Tuning a nanobody against thioredoxin

The starting design is a 121-residue nanobody that sits against a largely nonpolar patch of its target, a thioredoxin from Enterobacterales. Every structure and effect described here comes from a computed assessment of the interface, not from measurement.

Target sequence: MAEMKDYSENNFHEVEWEEGISVVRFHAPWCPPCRSSSDVFEKFAEGLDASVHAGRVNTDTAPALAVRYEIWGLPTVIMFRDGQEVKRINGVKSLSVYRNAFEKI

Starting nanobody: QVQLQESGGGLEQPGGSLRLSCATSGVISNLYAVGWYRQAPGKQRELVATFLMRSPPVYADFVEGRFTISRDNAKNTVYLQMNGLRPEDTAVYYCHAVELGDDWWNSYRYWGQGTQVTVSS

The two are predicted to dock like this:
Amino acid sequence: MAEMKDYSENNFHEVEWEEGISVVRFHAPWCPPCRSSSDVFEKFAEGLDASVHAGRVNTDTAPALAVRYEIWGLPTVIMFRDGQEVKRINGVKSLSVYRNAFEKI
Amino acid sequence: QVQLQESGGGLEQPGGSLRLSCATSGVISNLYAVGWYRQAPGKQRELVATFLMRSPPVYADFVEGRFTISRDNAKNTVYLQMNGLRPEDTAVYYCHAVELGDDWWNSYRYWGQGTQVTVSS
């Protein structure tokens, strides 16, 4: 079972510089839909193979990442393959939306 | 519905300074993001500096400490102090704002008309 990481500018190289798949959720503490939907993404991440990097970015503490990836709404999930963005899911979505998106990358 | 009006551009010599202003029609502290982009001829529009809510401002690497973004919430105005100007800073500078909808993920992006900054050699 993959553990959910908290990414910041200091450790985001684990997503950007490495081969493999990463799924990353951008959120903020002041964002009510972020708080109300966090369990769905966590459940999605728990179902992923341990080789998948799963994590979240708090846009309040890591604003440079939010700007780099043009996060203009919350929550936003980005899926990476070999350090490159391959899928972006905006807003509150169901577990099946995340699973279907993941299967296609 | 957010209107943005830039001012303060002009012609400067290398090493000179300019202060850009962006007046907004909305409450600036309610914006998700407010900041500056630029576009040089033949290039894509690129970030210069922006606020993202209450976090510290984000600067593009090329700024190299020469520019400072600031805001005056009472005047609903954001500023860009540009020091140490170089010819490669020549571009149209655009104010940019992001307003979140009630669902927090839908957003509205607004651009000003731009103000020309020209740095001669």

Residues are numbered sequentially along each chain, not by an antibody scheme. The target's Trp72 is surrounded by the binder's Tyr32 and Ala33 from CDR1 and His96, Val98 and Arg109 from CDR3, while the binder's Ser107 hydrogen-bonds to its backbone. The target's Trp30 meets the binder's Tyr32, Met53, Leu100 and Trp104. Trp104 also extends over the target's Cys31, Pro32 and Pro33, and the binder's Trp105 reaches the target's Asn90 and Gly91. To one side, CDR2 and the framework residue Leu47 cover a target helix bearing Pro63, Ala64 and Val67.

Each design below alters the incumbent, meaning the best binder up to that point, and is compared with it.

1. What happens with V98F, in CDR3? The mutation is predicted to be very harmful. Phenylalanine touches the target's Trp72, as valine does, but the binder's His96 and Arg109 lose that residue and Leu47 leaves the target's Val67. New contacts from the binder's Tyr32 and Leu52 do not make up for it. The ring probably takes up room that its neighbours need around Trp72.

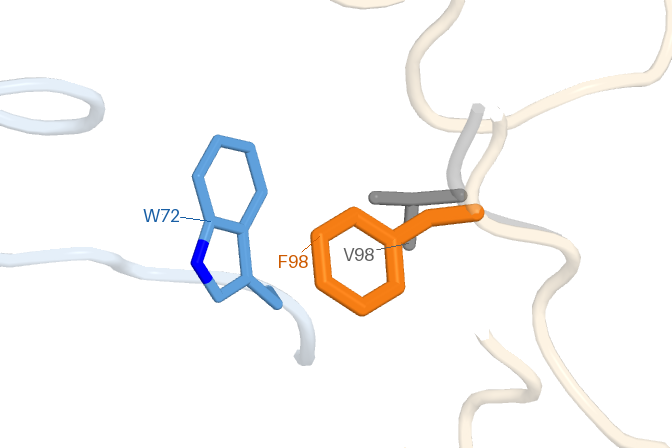
V98F beside the target's Trp72, with the old side chain gray, the new one orange and the target's residues blue. Throughout, dashed lines are the polar contacts of just the one model drawn; the text follows the consensus of the predictions, so the two can differ.

2. How does L52V/S107A fare? It is predicted to bind worse. In CDR2, Leu52 rests on the target's Pro63, whereas the shorter valine only grazes Pro63 and Val67. In CDR3, alanine touches the target's Trp72 but lacks the hydroxyl with which serine can bond to its backbone. Either loss could matter, and the pair does not tell them apart.

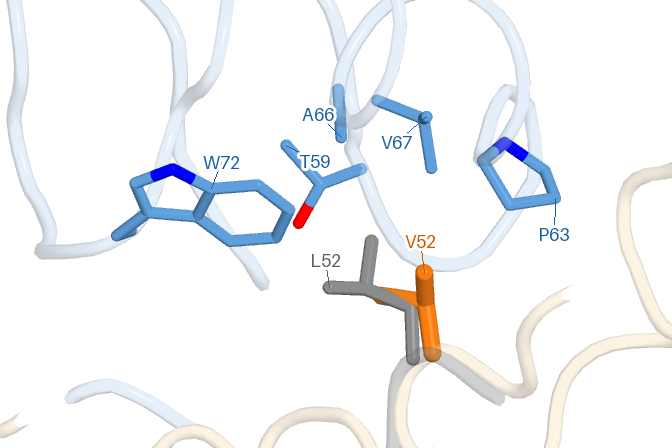
L52V near the target's Pro63, Ala66, Val67 and Trp72.

3. What does R109E, a charge reversal in CDR3, do? The predicted effect is positive. Both arginine and glutamate lie against the target's Trp72. The binder's Ser107 now nestles against that residue too, while Tyr32 gives up a hydrogen bond to the backbone of the target's Ile71. No salt bridge appears, and these small shifts do not clearly explain the gain. This design becomes the incumbent.

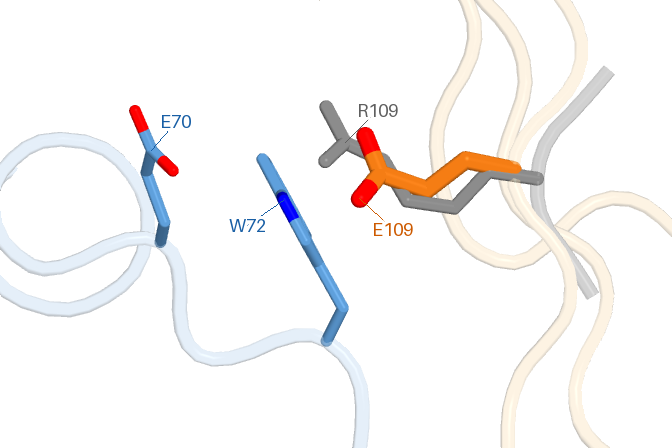
R109E with the target's Glu70 and Trp72.

4. What follows from S55D, in CDR2? It is predicted to be harmless, with no real gain either. In the incumbent, Ser55 touches the target's Pro63 and hydrogen-bonds to the backbone of the target's Asp60. Aspartate makes no lasting contact, which suggests that the serine's interactions contribute little. The incumbent stays.

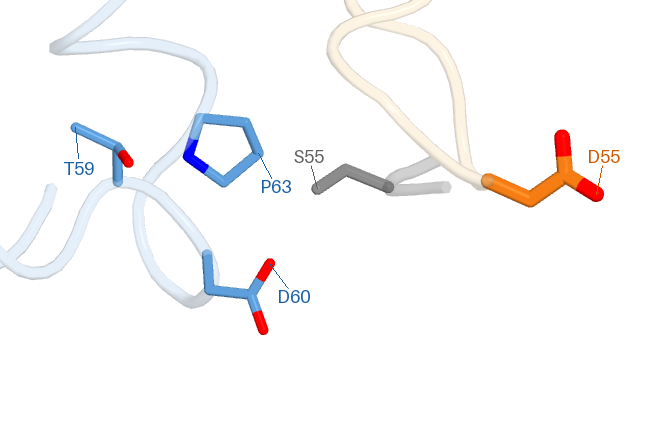
S55D near the target's Thr59, Asp60 and Pro63.

5. How does S55I/W104G compare? This pair is predicted to be severely damaging, and the binder can no longer be placed reliably on the target. Before the change, the binder's Trp104 covers the target's Trp30, Cys31, Pro32 and Pro33 and forms a main-chain hydrogen bond with Leu74. Glycine removes that broad surface and makes the loop more flexible. It is the likelier culprit, although isoleucine at binder position 55 may share the blame.

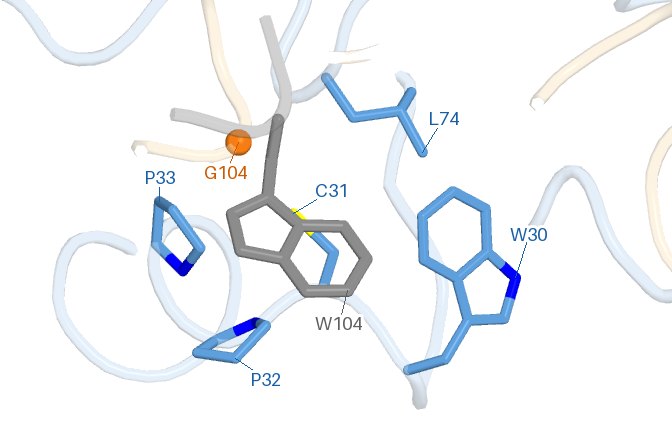
W104G with the target's Trp30, Cys31, Pro32, Pro33 and Leu74.

6. What comes of S107F, in CDR3? The mutation is predicted to be tolerated, leaving the incumbent in place. Serine both touches the target's Trp72 and bonds to its backbone, and phenylalanine keeps only the touch. The larger nonpolar surface may offset the missing bond, or the bond may be worth little to begin with.

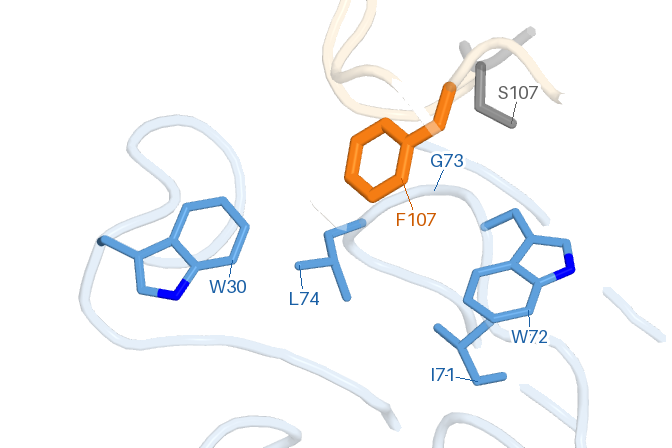
S107F near the target's Ile71, Trp72 and Gly73.

7. What is the effect of Y32D, in CDR1? The design is predicted to bind much worse. The binder's Tyr32 spans the target's Trp30 and Trp72, while aspartate holds on to neither. The binder's Ser107 also loses both its hydrogen bond and its packing at Trp72. A short, charged side chain seems a poor substitute for a ring between two tryptophans.

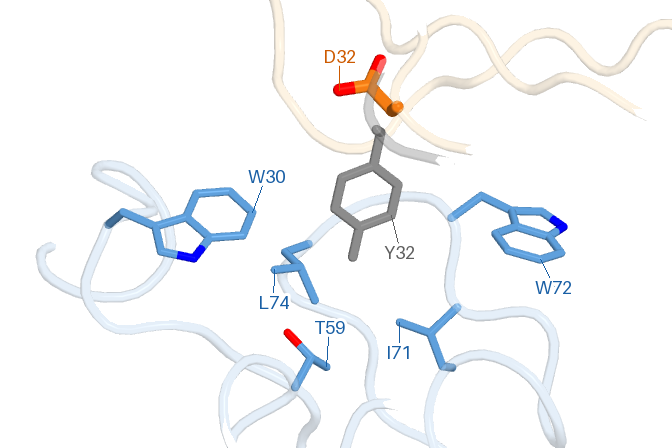
Y32D with the target's Trp30, Ile71 and Trp72.

8. What does V98W bring? Its predicted effect is strongly negative. The new tryptophan contacts the target's Trp72, but the binder's His96, Ser107 and Glu109 all stop packing there. The binder's Tyr32 regains its bond to the backbone of the target's Ile71, which is not enough. As with phenylalanine, a large ring appears to displace the group of side chains that valine fits among.

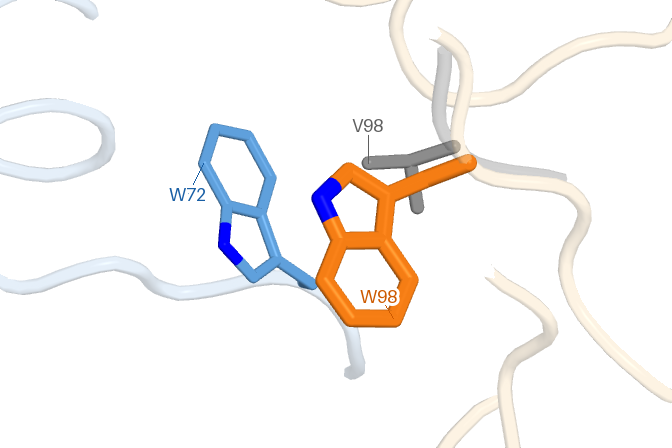
V98W beside the target's Trp72.

9. How does Y32W turn out? The predicted effect is neutral, so Tyr32 is retained. Tryptophan keeps the contacts with the target's Trp30 and Trp72, reaches Leu74 and hydrogen-bonds to the backbone of Ile71. Meanwhile the binder's Ala33 loses touch with Trp72. Either aromatic residue seems able to bridge the two target tryptophans, and the added contacts bring no net benefit.

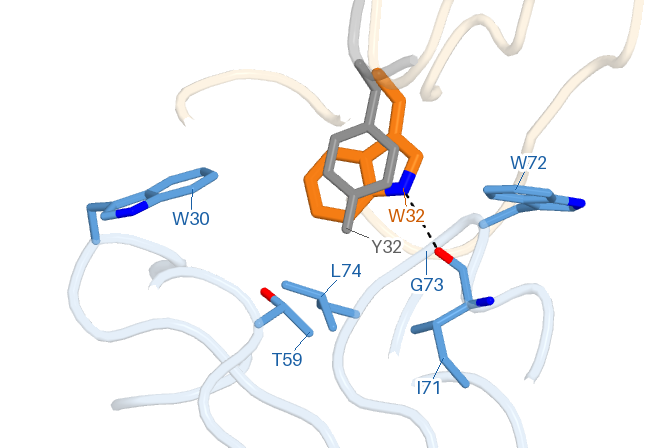
Y32W among the target's Trp30, Ile71, Trp72 and Leu74.

10. What happens with E109A? It is predicted to be harmful. Glutamate lies along the target's Trp72, whereas alanine has no steady contact with the target. Reach probably matters at this binder position. It cannot be the whole story, however, because arginine also reaches Trp72 and is less favorable than glutamate.

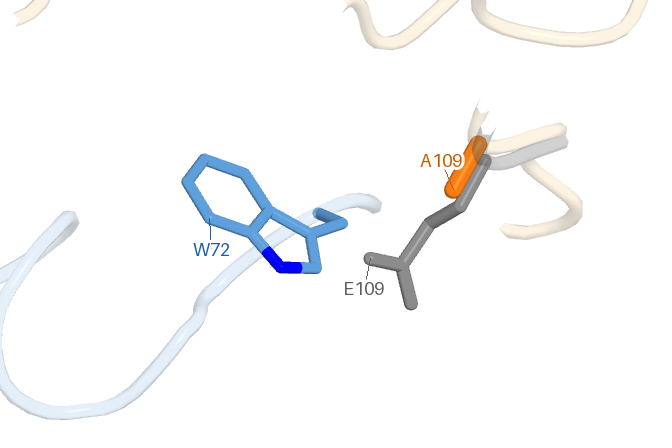
E109A beside the target's Trp72.

11. How does P56K/W104Y fare? The pair is predicted to be advantageous, and both mutations pass into the new incumbent. In CDR2, Pro56 makes no steady contact, and lysine only brushes the target's Pro63. In CDR3, tyrosine preserves tryptophan's contacts with the target's Trp30, Cys31, Pro32 and Pro33, along with the main-chain bond to Leu74. With so little changed at the interface, the source of the gain is unclear, and neither mutation can claim it alone.

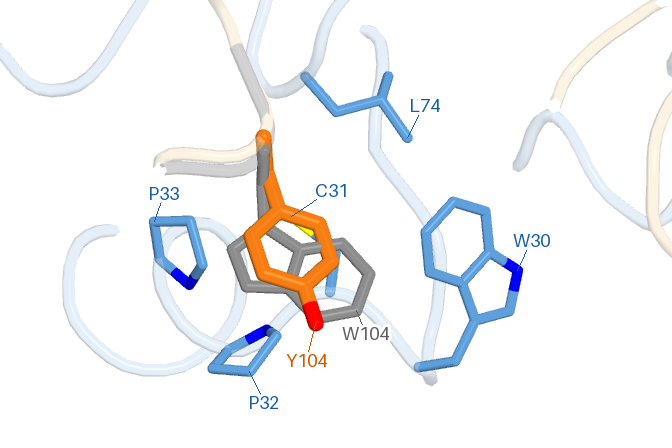
W104Y with the target's Trp30, Cys31, Pro32, Pro33 and Leu74.

12. What does V58H do in CDR2? It is predicted to be highly damaging. Valine fits against Pro63, Ala64 and Val67 on the target's helix. Histidine keeps the latter two but loses Pro63, and the binder's Thr50 parts from Val67. A larger, more polar ring probably sits badly on this nonpolar surface and disturbs the packing next to it.

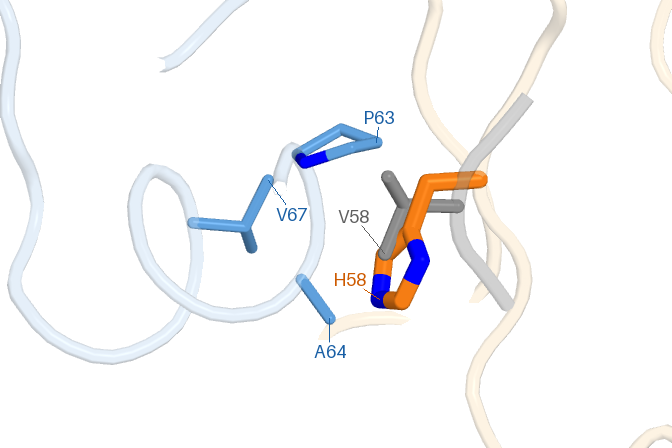
V58H against the target's Pro63, Ala64 and Val67.

13. How does S55D behave in the present incumbent, which carries Lys56 and Tyr104? It is predicted to make no appreciable difference, and it is not kept. Here the binder's Ser55 only touches the target's Pro63, and aspartate gives that up. The same result in two backgrounds suggests that this position is peripheral to the interface.

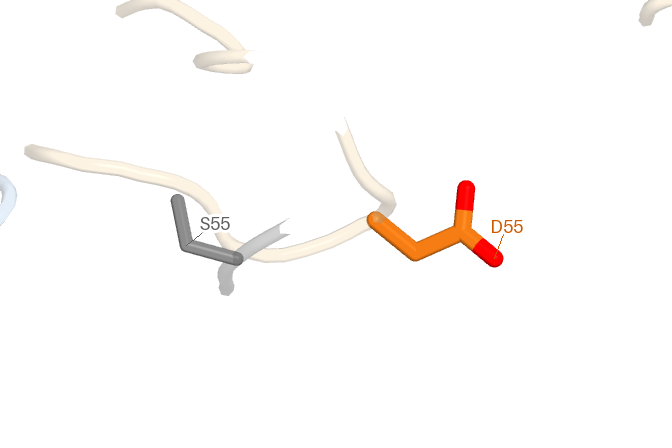
S55D with the old binder laid onto the new pose, and no target residue close enough to be drawn.

14. What follows from Y32V? The predicted effect is sharply negative. Valine loses the target's Trp30 and scarcely reaches Trp72. Elsewhere in the binder, Leu100 leaves Trp30, Tyr104 leaves the target's Cys31, and Ser107 loses its bond to the Trp72 backbone. The binder's Glu109 also comes close to the like-charged Glu70 of the target. Being nonpolar is evidently not enough at position 32, where a large ring seems to help seat CDR3 as well.

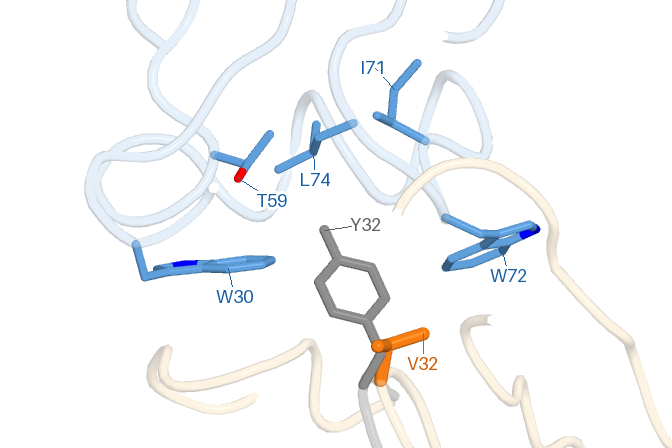
Y32V with the target's Trp30, Ile71 and Trp72.

15. What comes of V58W/L100W? This design is predicted to bind far worse, and no dependable bound arrangement emerges. In the incumbent, Val58 sits on the target's helix and Leu100, in CDR3, touches the target's Trp30. Two bulky replacements may simply not fit. The result with histidine casts suspicion on position 58, but the effect of L100W alone is unknown.

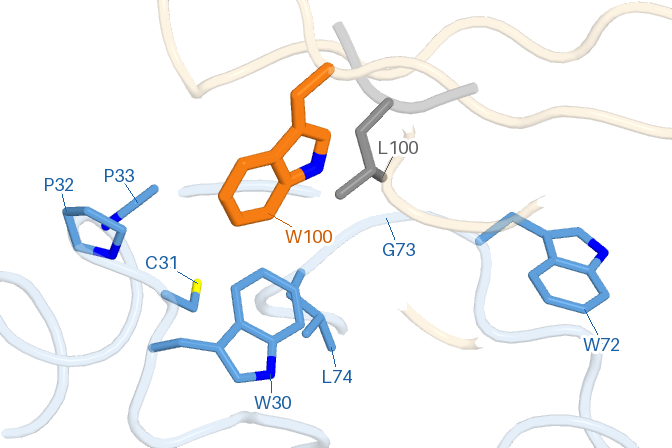
L100W near the target's Trp30, Pro32 and Trp72.

16. How does Y104H compare? The mutation is predicted to be harmful. Histidine still meets the target's Trp30, Pro32 and Pro33 and keeps the main-chain bond to Leu74, but it loses Cys31. Flat rings stack well against prolines, and this smaller, more polar one probably covers the patch less fully than tyrosine.

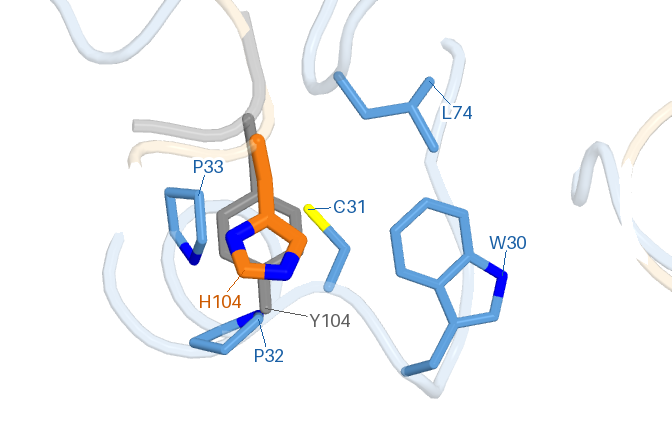
Y104H against the target's Trp30, Cys31, Pro32 and Pro33.

17. What is the effect of Y104G? A large loss of binding is predicted. Glycine makes only glancing contact with the target's Gly73 and Leu74, and all the packing from Trp30 to Pro33 disappears. The main-chain bond to Leu74 goes too, suggesting that the side chain helps hold the loop where that bond can form. Glycine at this position could therefore be enough to account for the poor result in design 5.

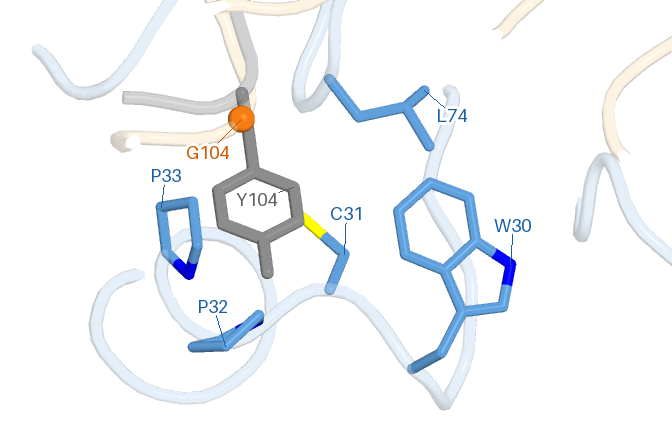
Y104G with the target's Trp30, Cys31, Pro32, Pro33 and Leu74.

18. How does Y104L/W105F, at adjacent CDR3 positions, turn out? The predicted effect is negative. Leucine keeps the main-chain bond to the target's Leu74 but, of tyrosine's other partners, touches only Pro33. The incumbent's Trp105 lies against the target's Pro33, Gly91 and Val92, whereas phenylalanine retains only Gly91. Both replacements cover less of the target, so either or both may be responsible.

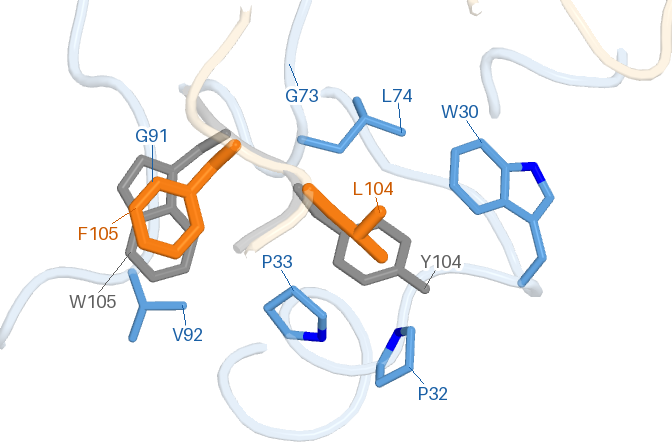
Y104L/W105F near the target's Trp30, Pro33, Gly91 and Val92.

19. What does M53Y do in CDR2? It is predicted to be helpful, and the design becomes the incumbent. Methionine and tyrosine both rest on the target's Trp30, so no new partner explains the gain. A rigid aromatic ring may simply match the tryptophan's surface better than a flexible chain does.

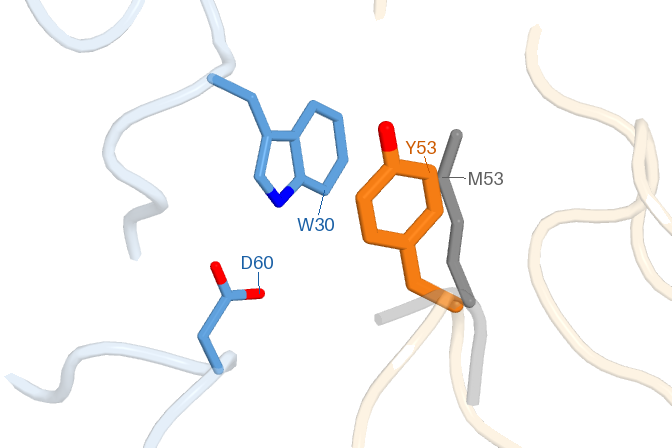
M53Y with the target's Trp30 and Asp60.

The best design overall carries M53Y/P56K/W104Y/R109E. It is predicted to bind far better than the starting nanobody, and its interface is modelled with confidence.

Final nanobody: QVQLQESGGGLEQPGGSLRLSCATSGVISNLYAVGWYRQAPGKQRELVATFLYRSKPVYADFVEGRFTISRDNAKNTVYLQMNGLRPEDTAVYYCHAVELGDDYWNSYEYWGQGTQVTVSS

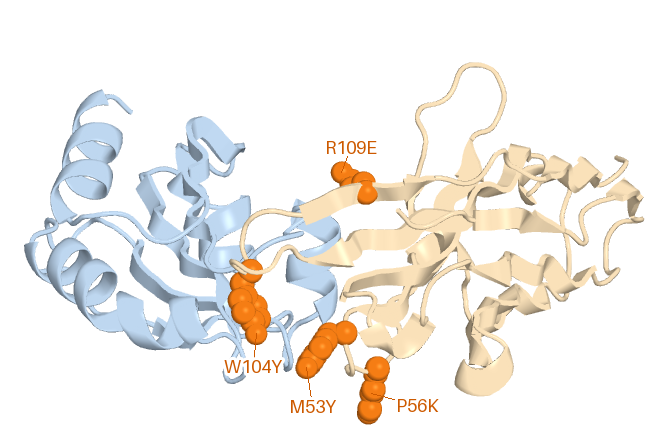
The whole final complex, with the target pale blue, the binder pale orange and the side chains that differ from the start as orange spheres.

The predictions favor a binder that encloses the target's Trp30 and Trp72 while covering the nonpolar surfaces beside them. Binder position 32 calls for a large aromatic residue, tyrosine or tryptophan, that spans both. Position 104 also calls for a large ring, tyrosine in the best design, to lie across the target's Trp30 to Pro33 while its main chain bonds to Leu74. Tyrosine is preferred to methionine at binder position 53, against Trp30, and glutamate to arginine or alanine at 109, against Trp72.

Elsewhere the predictions favor a compact fit, with valine at binder position 98 beside the target's Trp72 and at 58 on the target's helix. The binder's Leu52, Leu100 and Trp105 are reasonable to keep, though each is changed only as part of a pair. There is some freedom at binder positions 55 and 107, which accept aspartate and phenylalanine respectively. The changes to avoid, by these predictions, are shrinking the rings at 32 and 104 and putting rings in place of the valines at 58 and 98.